# Mutating a minibinder against a UPF0102 protein

The target is the UPF0102 protein UV38_C0001G0144, from an unclassified member of Candidatus Dependentiae: MNQNAFIGHSGEIEVARYLQKQGYAVKAINHRCRGGEIDVIVENESVRAFVEVKTRSQLYFDITEVVTPAKQRKIIVASYHYNAHAGWPEDKSIRFDVAIVHSGPLGMEVSYYPHAFTPNAEWFS

The starting design is a 65-residue minibinder with three helices: MKKLTFEEKAFIGLTAHNMADKAIRKGFNPKEIRKKNKEALAAVKNSDPEKVKKLLKKFKELLKQ

Backbone model:
Amino acid sequence: MNQNAFIGHSGEIEVARYLQKQGYAVKAINHRCRGGEIDVIVENESVRAFVEVKTRSQLYFDITEVVTPAKQRKIIVASYHYNAHAGWPEDKSIRFDVAIVHSGPLGMEVSYYPHAFTPNAEWFS
Amino acid sequence: MKKLTFEEKAFIGLTAHNMADKAIRKGFNPKEIRKKNKEALAAVKNSDPEKVKKLLKKFKELLKQ
């Protein structure tokens, strides 16, 4: 068992709590499937969001540096497999979000970035 | 017929879903669009790239209106 995995999972739990307070239902935390891992999966009445969680001690990193194109591809593949297994949501859009967990004056804080990236399959259109 | 890789399936399937959602938000008939989206997702799952291209082209045309 990887001892450091629990530290990363506490960040995902903090993000899940944050999103519950925003009215989302938590569908999964640390979901593993063929193609990769998804840190948090949430839904509300209009959105199914696949959330990548990063833990930072500072707020100076650019959001585009947080989720590389290679990581985006892995998240996209994993979300497809989740949707194929759990069922595609007919009445919700699919969104890919990023959450940054950091230390602040009041303890752990979440900076949330909805719609951080989108799949592009233009070679098929 | 060439089979779709799992990466191609993922990008195409999610793109089709997003285009269907856009069409519904733009005011097209939700029941008709959801039916076409289900057909597209099934075609992706079954590695039918010609049917997928046809359905994506239809969604793209609808979104231009």

The site combines a target helix carrying R73, I76, V77 and Y80, a strand carrying S93, I94 and F96, and loops around W88 and P119. The binder's first helix lies across it, with support from the second. Residue numbers above 65 always belong to the target, and lower ones are the binder's unless stated otherwise.

All structures and outcomes here are computed predictions, untested by experiment. Each variant is made from and compared with the best design so far, called the reference, and its mutations carry forward only if it does better.

1. Would E7A/R25K bind better or worse than the starting design? Binder E7 forms a salt bridge with target R73 and rests on V77, while R25 grazes target S46 and S93. The prediction is worse. A7 only brushes its neighbours, and K25 stays marginal. Losing the charge pair is the likely cost, despite a new one between binder R34 and target E90.

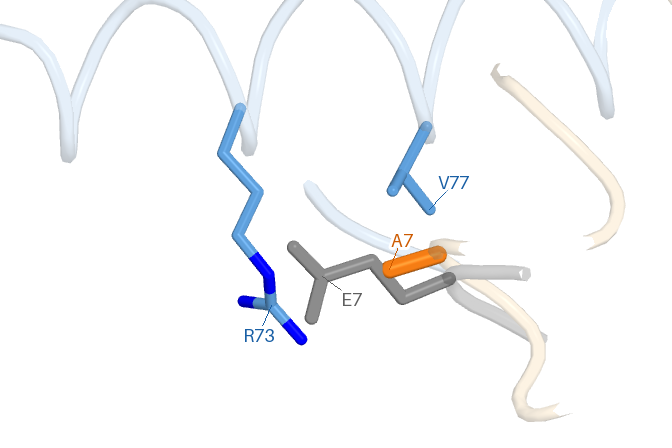
E7A beside target R73 and V77, with the old side chain in gray, the new one in orange and target residues in blue. The close-ups each come from a single predicted structure, whose polar contacts are dashed; the text goes by what most predictions agree on, which may be fewer bonds.

2. Any binding penalty from E7I/F11W/V44T/K53F? E7 pairs with target R73, F11 touches R73, I76, P119 and W123, V44 meets Y80, and K53 skims F124. Yes, a penalty is predicted. I7 keeps contact but has no charge, W11 leaves the target helix while staying on the loop, and T44 barely reaches Y80. These losses may outweigh the new packing of F53 against F124.

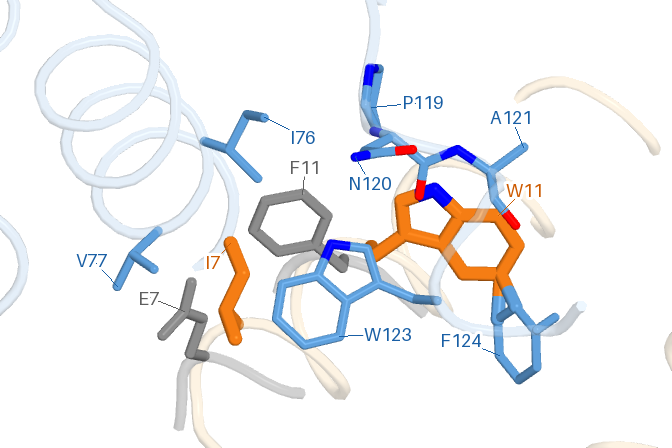
F11W and E7I with target I76, V77, P119, N120 and W123.

3. After V44A/K45R, does the binder hold on more or less tightly? Both positions are in the second helix, where V44 leans on target Y80 and K45 just reaches it. Less tightly, by prediction. A44 has no lasting contact and R45 remains peripheral, so reduced packing around the tyrosine ring is a plausible cause.

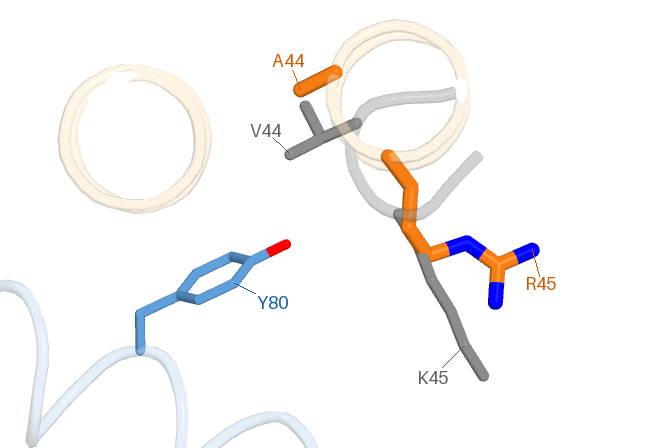
V44A and K45R beside target Y80.

4. Is H17F/V44M a favourable change? H17 lies against target W88, P89 and I94 and hydrogen-bonds to the backbone of P89 and K92, while V44 touches Y80. No, it is predicted to be unfavourable. F17 keeps the packing, but its ring has no nitrogens to make those bonds, and M44 loses Y80. Either loss could account for the result.

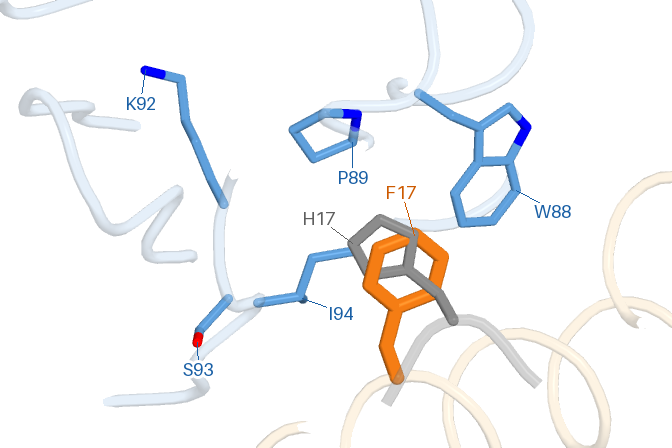
H17F among target W88, P89, K92 and I94.

5. What is the expected affinity change for F6V/R25M? F6 sits against target V77, and R25 lies at the fringe near S93. A decrease is expected. V6 touches H81 instead, M25 makes no steady contact, and binder E7 loses its salt bridge to R73. That indirect loss may matter more than the hydrogen bond that binder D21 gains to S93.

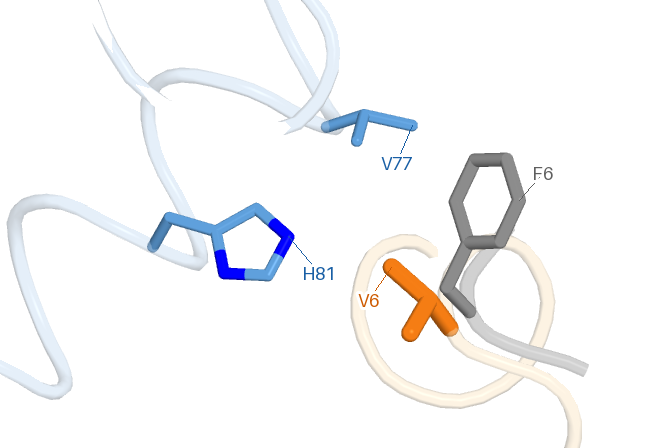
F6V with target V77 and H81.

6. Would F11I/G13L/K45V/K60H bind better or worse than the reference? F11 spans the target helix and the P119 loop, G13 grazes Y80 and W88, K45 grazes Y80, and K60 has no stable partner. It is predicted to be far worse, with no reliable placement on the target. Leucine may be too bulky where glycine was, but the four mutations cannot be separated.

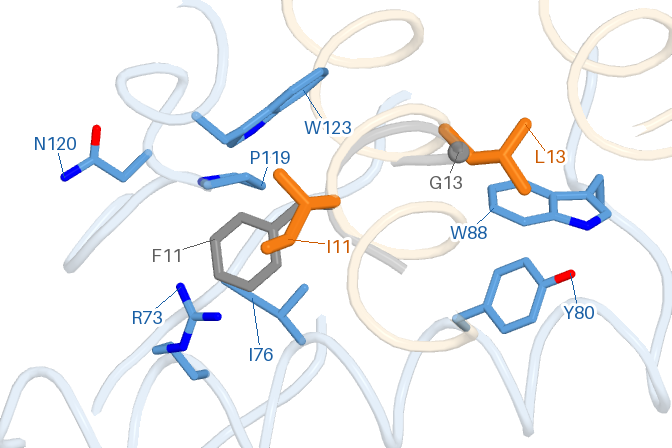
F11I and G13L with target I76, Y80, W88, P119 and W123.

7. Does F6M/A10I/L14M/D21N carry a binding penalty? F6 touches target V77, A10 nestles among I76, V77 and Y80, L14 sits in a hydrophobic pocket that includes W88, I94 and F96, and D21 meets S93. Yes, a large predicted one. The complex is too uncertain to read contacts from. One possibility is that branched isoleucine crowds the space where alanine lets the helices approach.

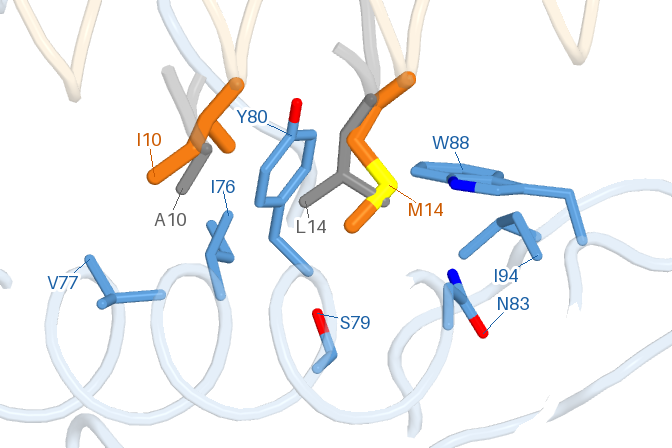
L14M and A10I among target I76, V77, Y80, W88 and I94.

8. After F11I/L14F, is binding tighter or looser? Both original residues touch target I76 and P119, with F11 also reaching R73 and W123, and L14 reaching W88, I94 and F96. Apparently neither; predicted binding is about the same. F14 adds S79 and Y80 to leucine's contacts, while I11 only skims N120 and A121. A gain and a loss may be cancelling, and the reference stays.

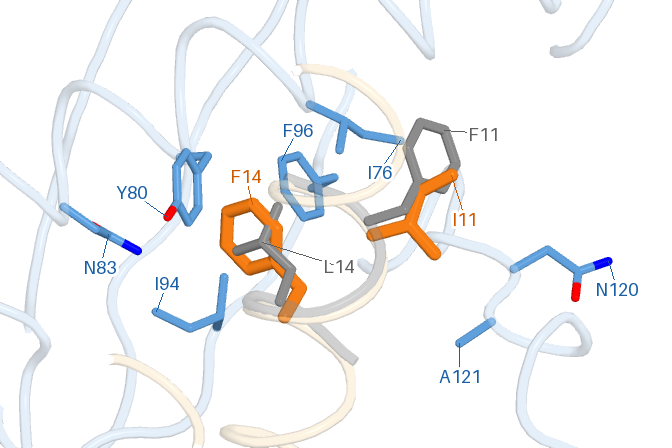
L14F and F11I with target I76, Y80, I94, F96, N120 and A121.

9. Could E7Q/H17M/D21Y/K45F be favourable for binding? E7 pairs with target R73, H17 bonds to the backbone of P89 and K92, D21 rests on S93, and K45 brushes Y80. No, the prediction is strongly unfavourable, and no dependable binding arrangement emerges. Glutamine lacks the charge and methionine lacks histidine's bonding groups, so two polar anchors probably go at once.

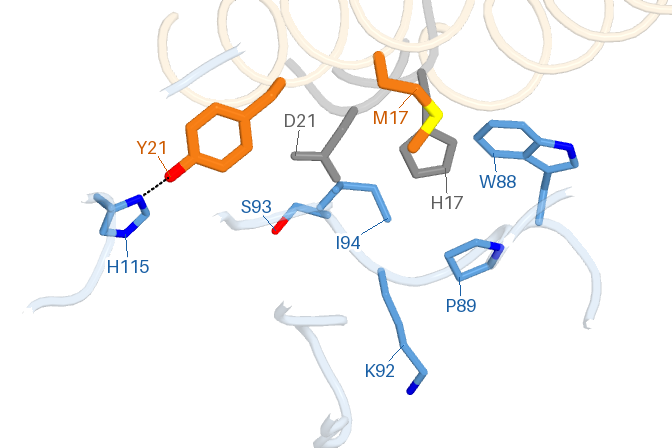
H17M and D21Y with target W88, P89, K92, S93 and I94.

10. How is affinity expected to change with K9L/T15W? K9 lies along target Y80, and T15 sits against A121. It is expected to fall sharply, and the binder's position becomes uncertain. Tryptophan may not fit where the small threonine meets the loop, though there are no trustworthy contacts to confirm this or to clear K9L.

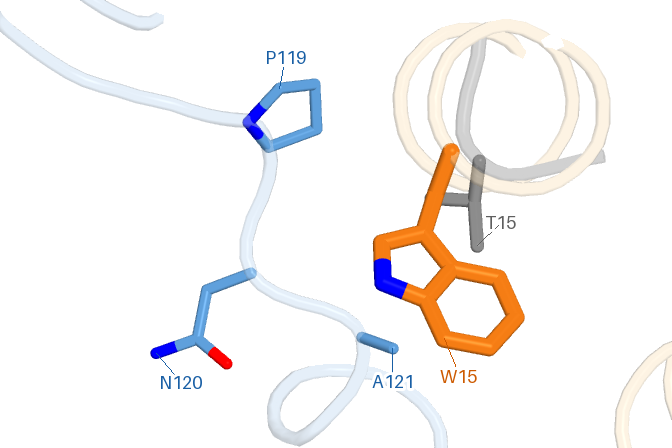
T15W beside target P119, N120 and A121.

11. Would E7Y/H17L bind better or worse? E7 supplies the salt bridge to target R73, and H17 the hydrogen bonds to P89 and K92. Much worse than the reference, by prediction, with no convincing bound structure. Neither replacement can reproduce those polar interactions, an explanation consistent with the earlier variants at both positions.

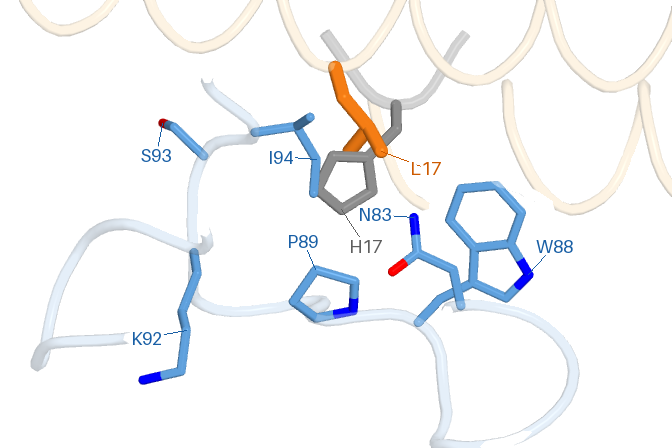
H17L among target W88, P89, K92 and I94.

12. Any cost to binding from K9W/R34Y? K9 touches target Y80, while R34, in the second helix, lies against E90 and hydrogen-bonds to its backbone. Yes, the computed cost is heavy, and the binder cannot be placed with confidence. Tyrosine may suit the acidic loop less well than arginine, or tryptophan may crowd Y80.

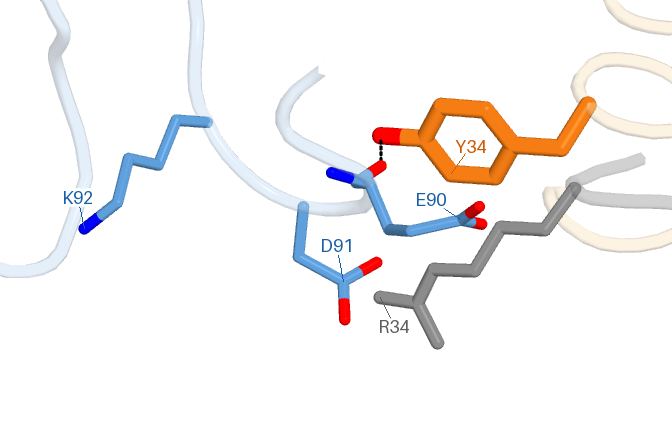
R34Y beside target E90, D91 and K92.

13. After G13S/D21R, is the grip stronger or weaker? G13 barely reaches target Y80 and W88, and D21 rests on S93. Neither, it seems; modelled binding looks unchanged. S13 fits against both rings, suggesting room for a small side chain. R21 reaches E90, D91 and K92 and bonds to the E90 backbone. Binder V44 loses Y80, perhaps offsetting these gains, and the starting design remains the reference.

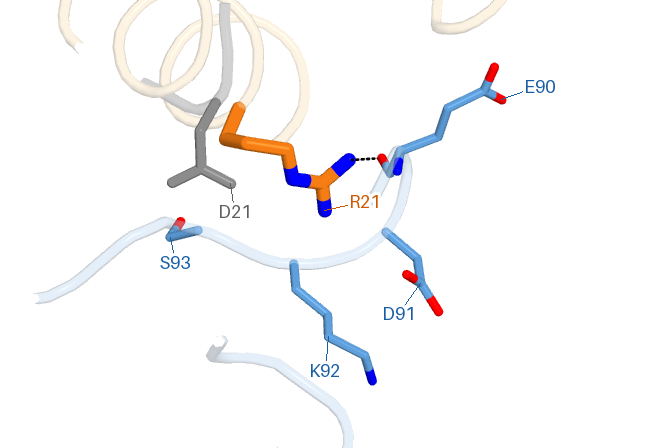
D21R with target E90, D91, K92 and S93.

14. Is I12L/L14F a favourable change? I12 touches target F124, and L14 occupies the pocket lined by I76, W88, I94, F96 and P119. Yes, it is predicted to be favourable, and it becomes the reference. F14 again adds S79 and Y80, L12 has no steady contact, and binder D21 and R25 gain hydrogen bonds to S93. Fuller pocket packing is a plausible reason, possibly masked by F11I in variant 8, though L14F is not tested alone.

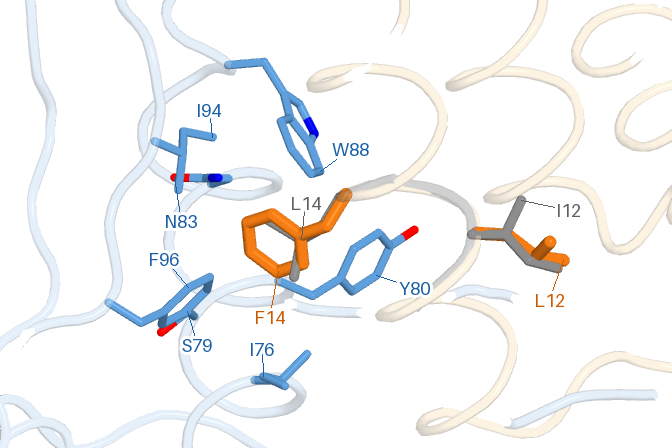
L14F and I12L with target I76, S79, Y80, W88, I94 and F96.

15. What affinity change is expected from F11Q/K38R? In the new reference, F11 lies on target P119, N120, A121, W123 and F124, and K38 forms a salt bridge with E90. An increase is expected, so both mutations carry forward. Q11 touches I76 and hydrogen-bonds to the N120 backbone, while R38 keeps the bridge and adds packing on E90. Either a polar partner for the loop backbone or arginine's broader contact could explain the gain.

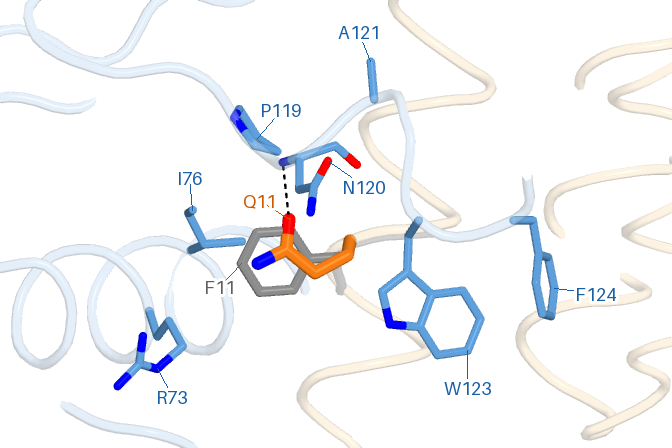
F11Q with target I76, P119, N120, A121 and W123.

16. Would F14Y/R25P bind better or worse than this reference? F14 fills the hydrophobic pocket, and R25 hydrogen-bonds to target S93. The prediction is far worse. Y14 stays in the pocket and bonds to S79 and N83, while P25 loses contact. The new bonds may not repay the cost of burying a hydroxyl, or proline may disrupt the binder's first helix.

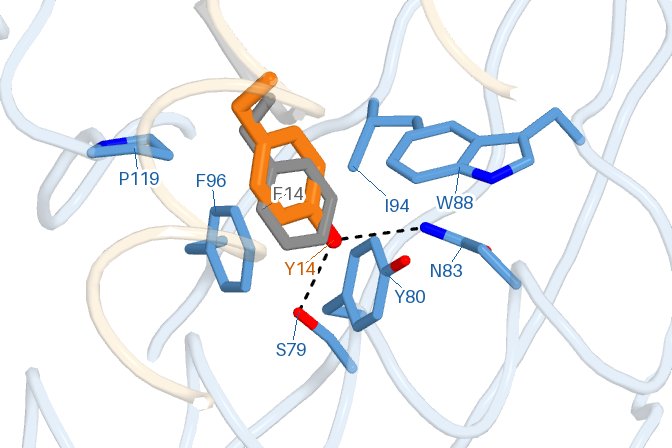
F14Y among target S79, Y80, N83, W88, I94 and F96.

17. Is there a binding penalty for K45I/K60M? Both lysines are peripheral, with K45 skimming target Y80 and K60 skimming F124 and S125. Yes, a penalty is predicted. I45 still only grazes Y80, and M60 has no lasting partner. Such small contact changes do not explain the result.

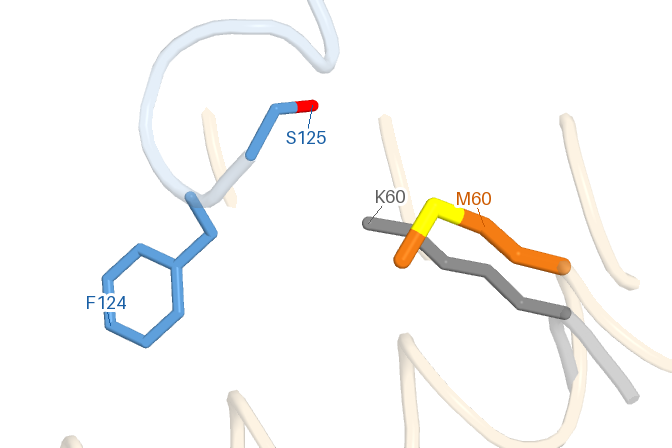
K60M with target F124 and S125.

18. After F6L/E7Y/R25H/V44W, does the binder hold more or less tightly? F6 now touches target H81, E7 pairs with R73, R25 bonds to S93, and V44 meets Y80. Much less tightly, by prediction. L6, Y7 and W44 all lie against the target helix, but the salt bridge and the bond from position 25 vanish, and binder K9 loses Y80. Extra packing seems a poor substitute for those interactions.

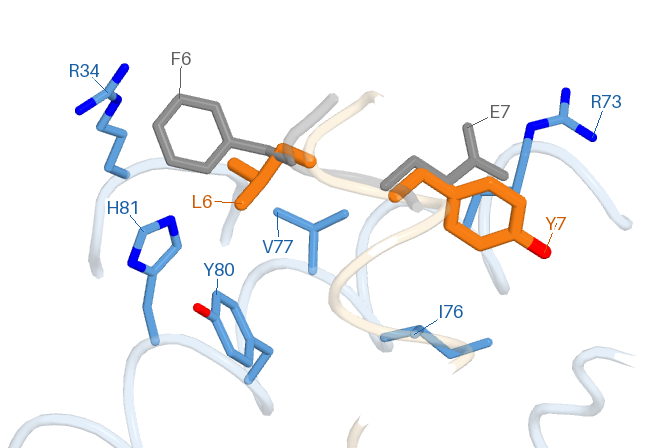
E7Y and F6L with target R73, I76, V77, Y80 and H81.

19. What is the expected affinity change for L4F/F6I/K31E/L55I? L4, in the binder's opening loop, brushes target F124, F6 touches H81, and K31 and L55 make no steady target contact. An increase is expected, making this the reference. F4 settles against F124 and I6 spans V77, Y80 and H81, although V44 loses Y80. E31 and I55 stay off the interface. The added hydrophobic packing is the likeliest reason, but no single mutation can take the credit.

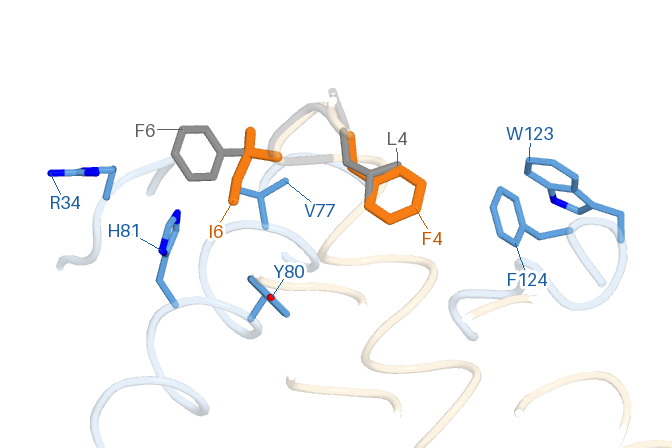
F6I and L4F with target V77, Y80, H81 and F124.

The best design overall is variant 19, which is predicted to bind far better than the start. It carries L4F/F6I/F11Q/I12L/L14F/K31E/K38R/L55I, and its sequence is: MKKFTIEEKAQLGFTAHNMADKAIRKGFNPEEIRKKNREALAAVKNSDPEKVKKILKKFKELLKQ

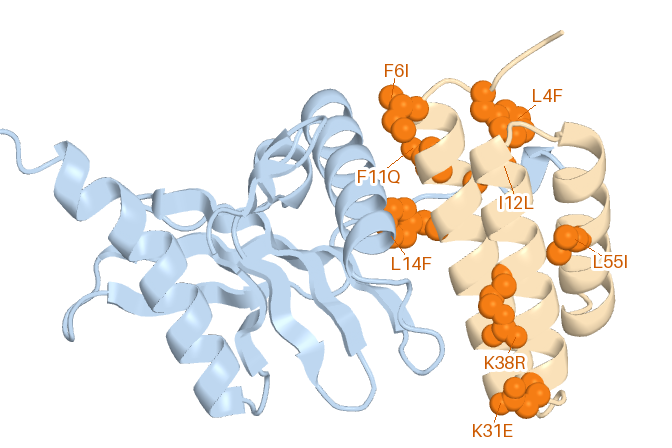
The final complex, with the target in pale blue, the binder in pale orange and side chains that differ from the start as orange spheres.

So what does this target want? The predictions favour a first helix with a hydrophobic centre: phenylalanine at 14 in the pocket around target W88, I94 and F96, a small alanine at 10, and isoleucine at 6 along the target helix. In the best design, binder L41 also covers W88, while F4, L12, P49, V52, K53 and L56 surround target F124.

Around that centre, they favour specific polar partners. Glutamate at 7 pairs with target R73, histidine at 17 bonds to the K92 backbone, and glutamine at 11 and threonine at 15 bond to the backbone of N120 and A121. Binder D21 and R25 engage S93, and arginines at 34 and 38 hold E90.

The predictions argue against replacing binder E7, H17, R25 or V44, since every variant that does so fares worse. They also suggest avoiding bulk at 10, 13 and 15, tyrosine at 14 and proline in the first helix. Every variant changes several residues, so these preferences are inferences, but the recurring pattern is that added packing tends to help when the key polar interactions survive.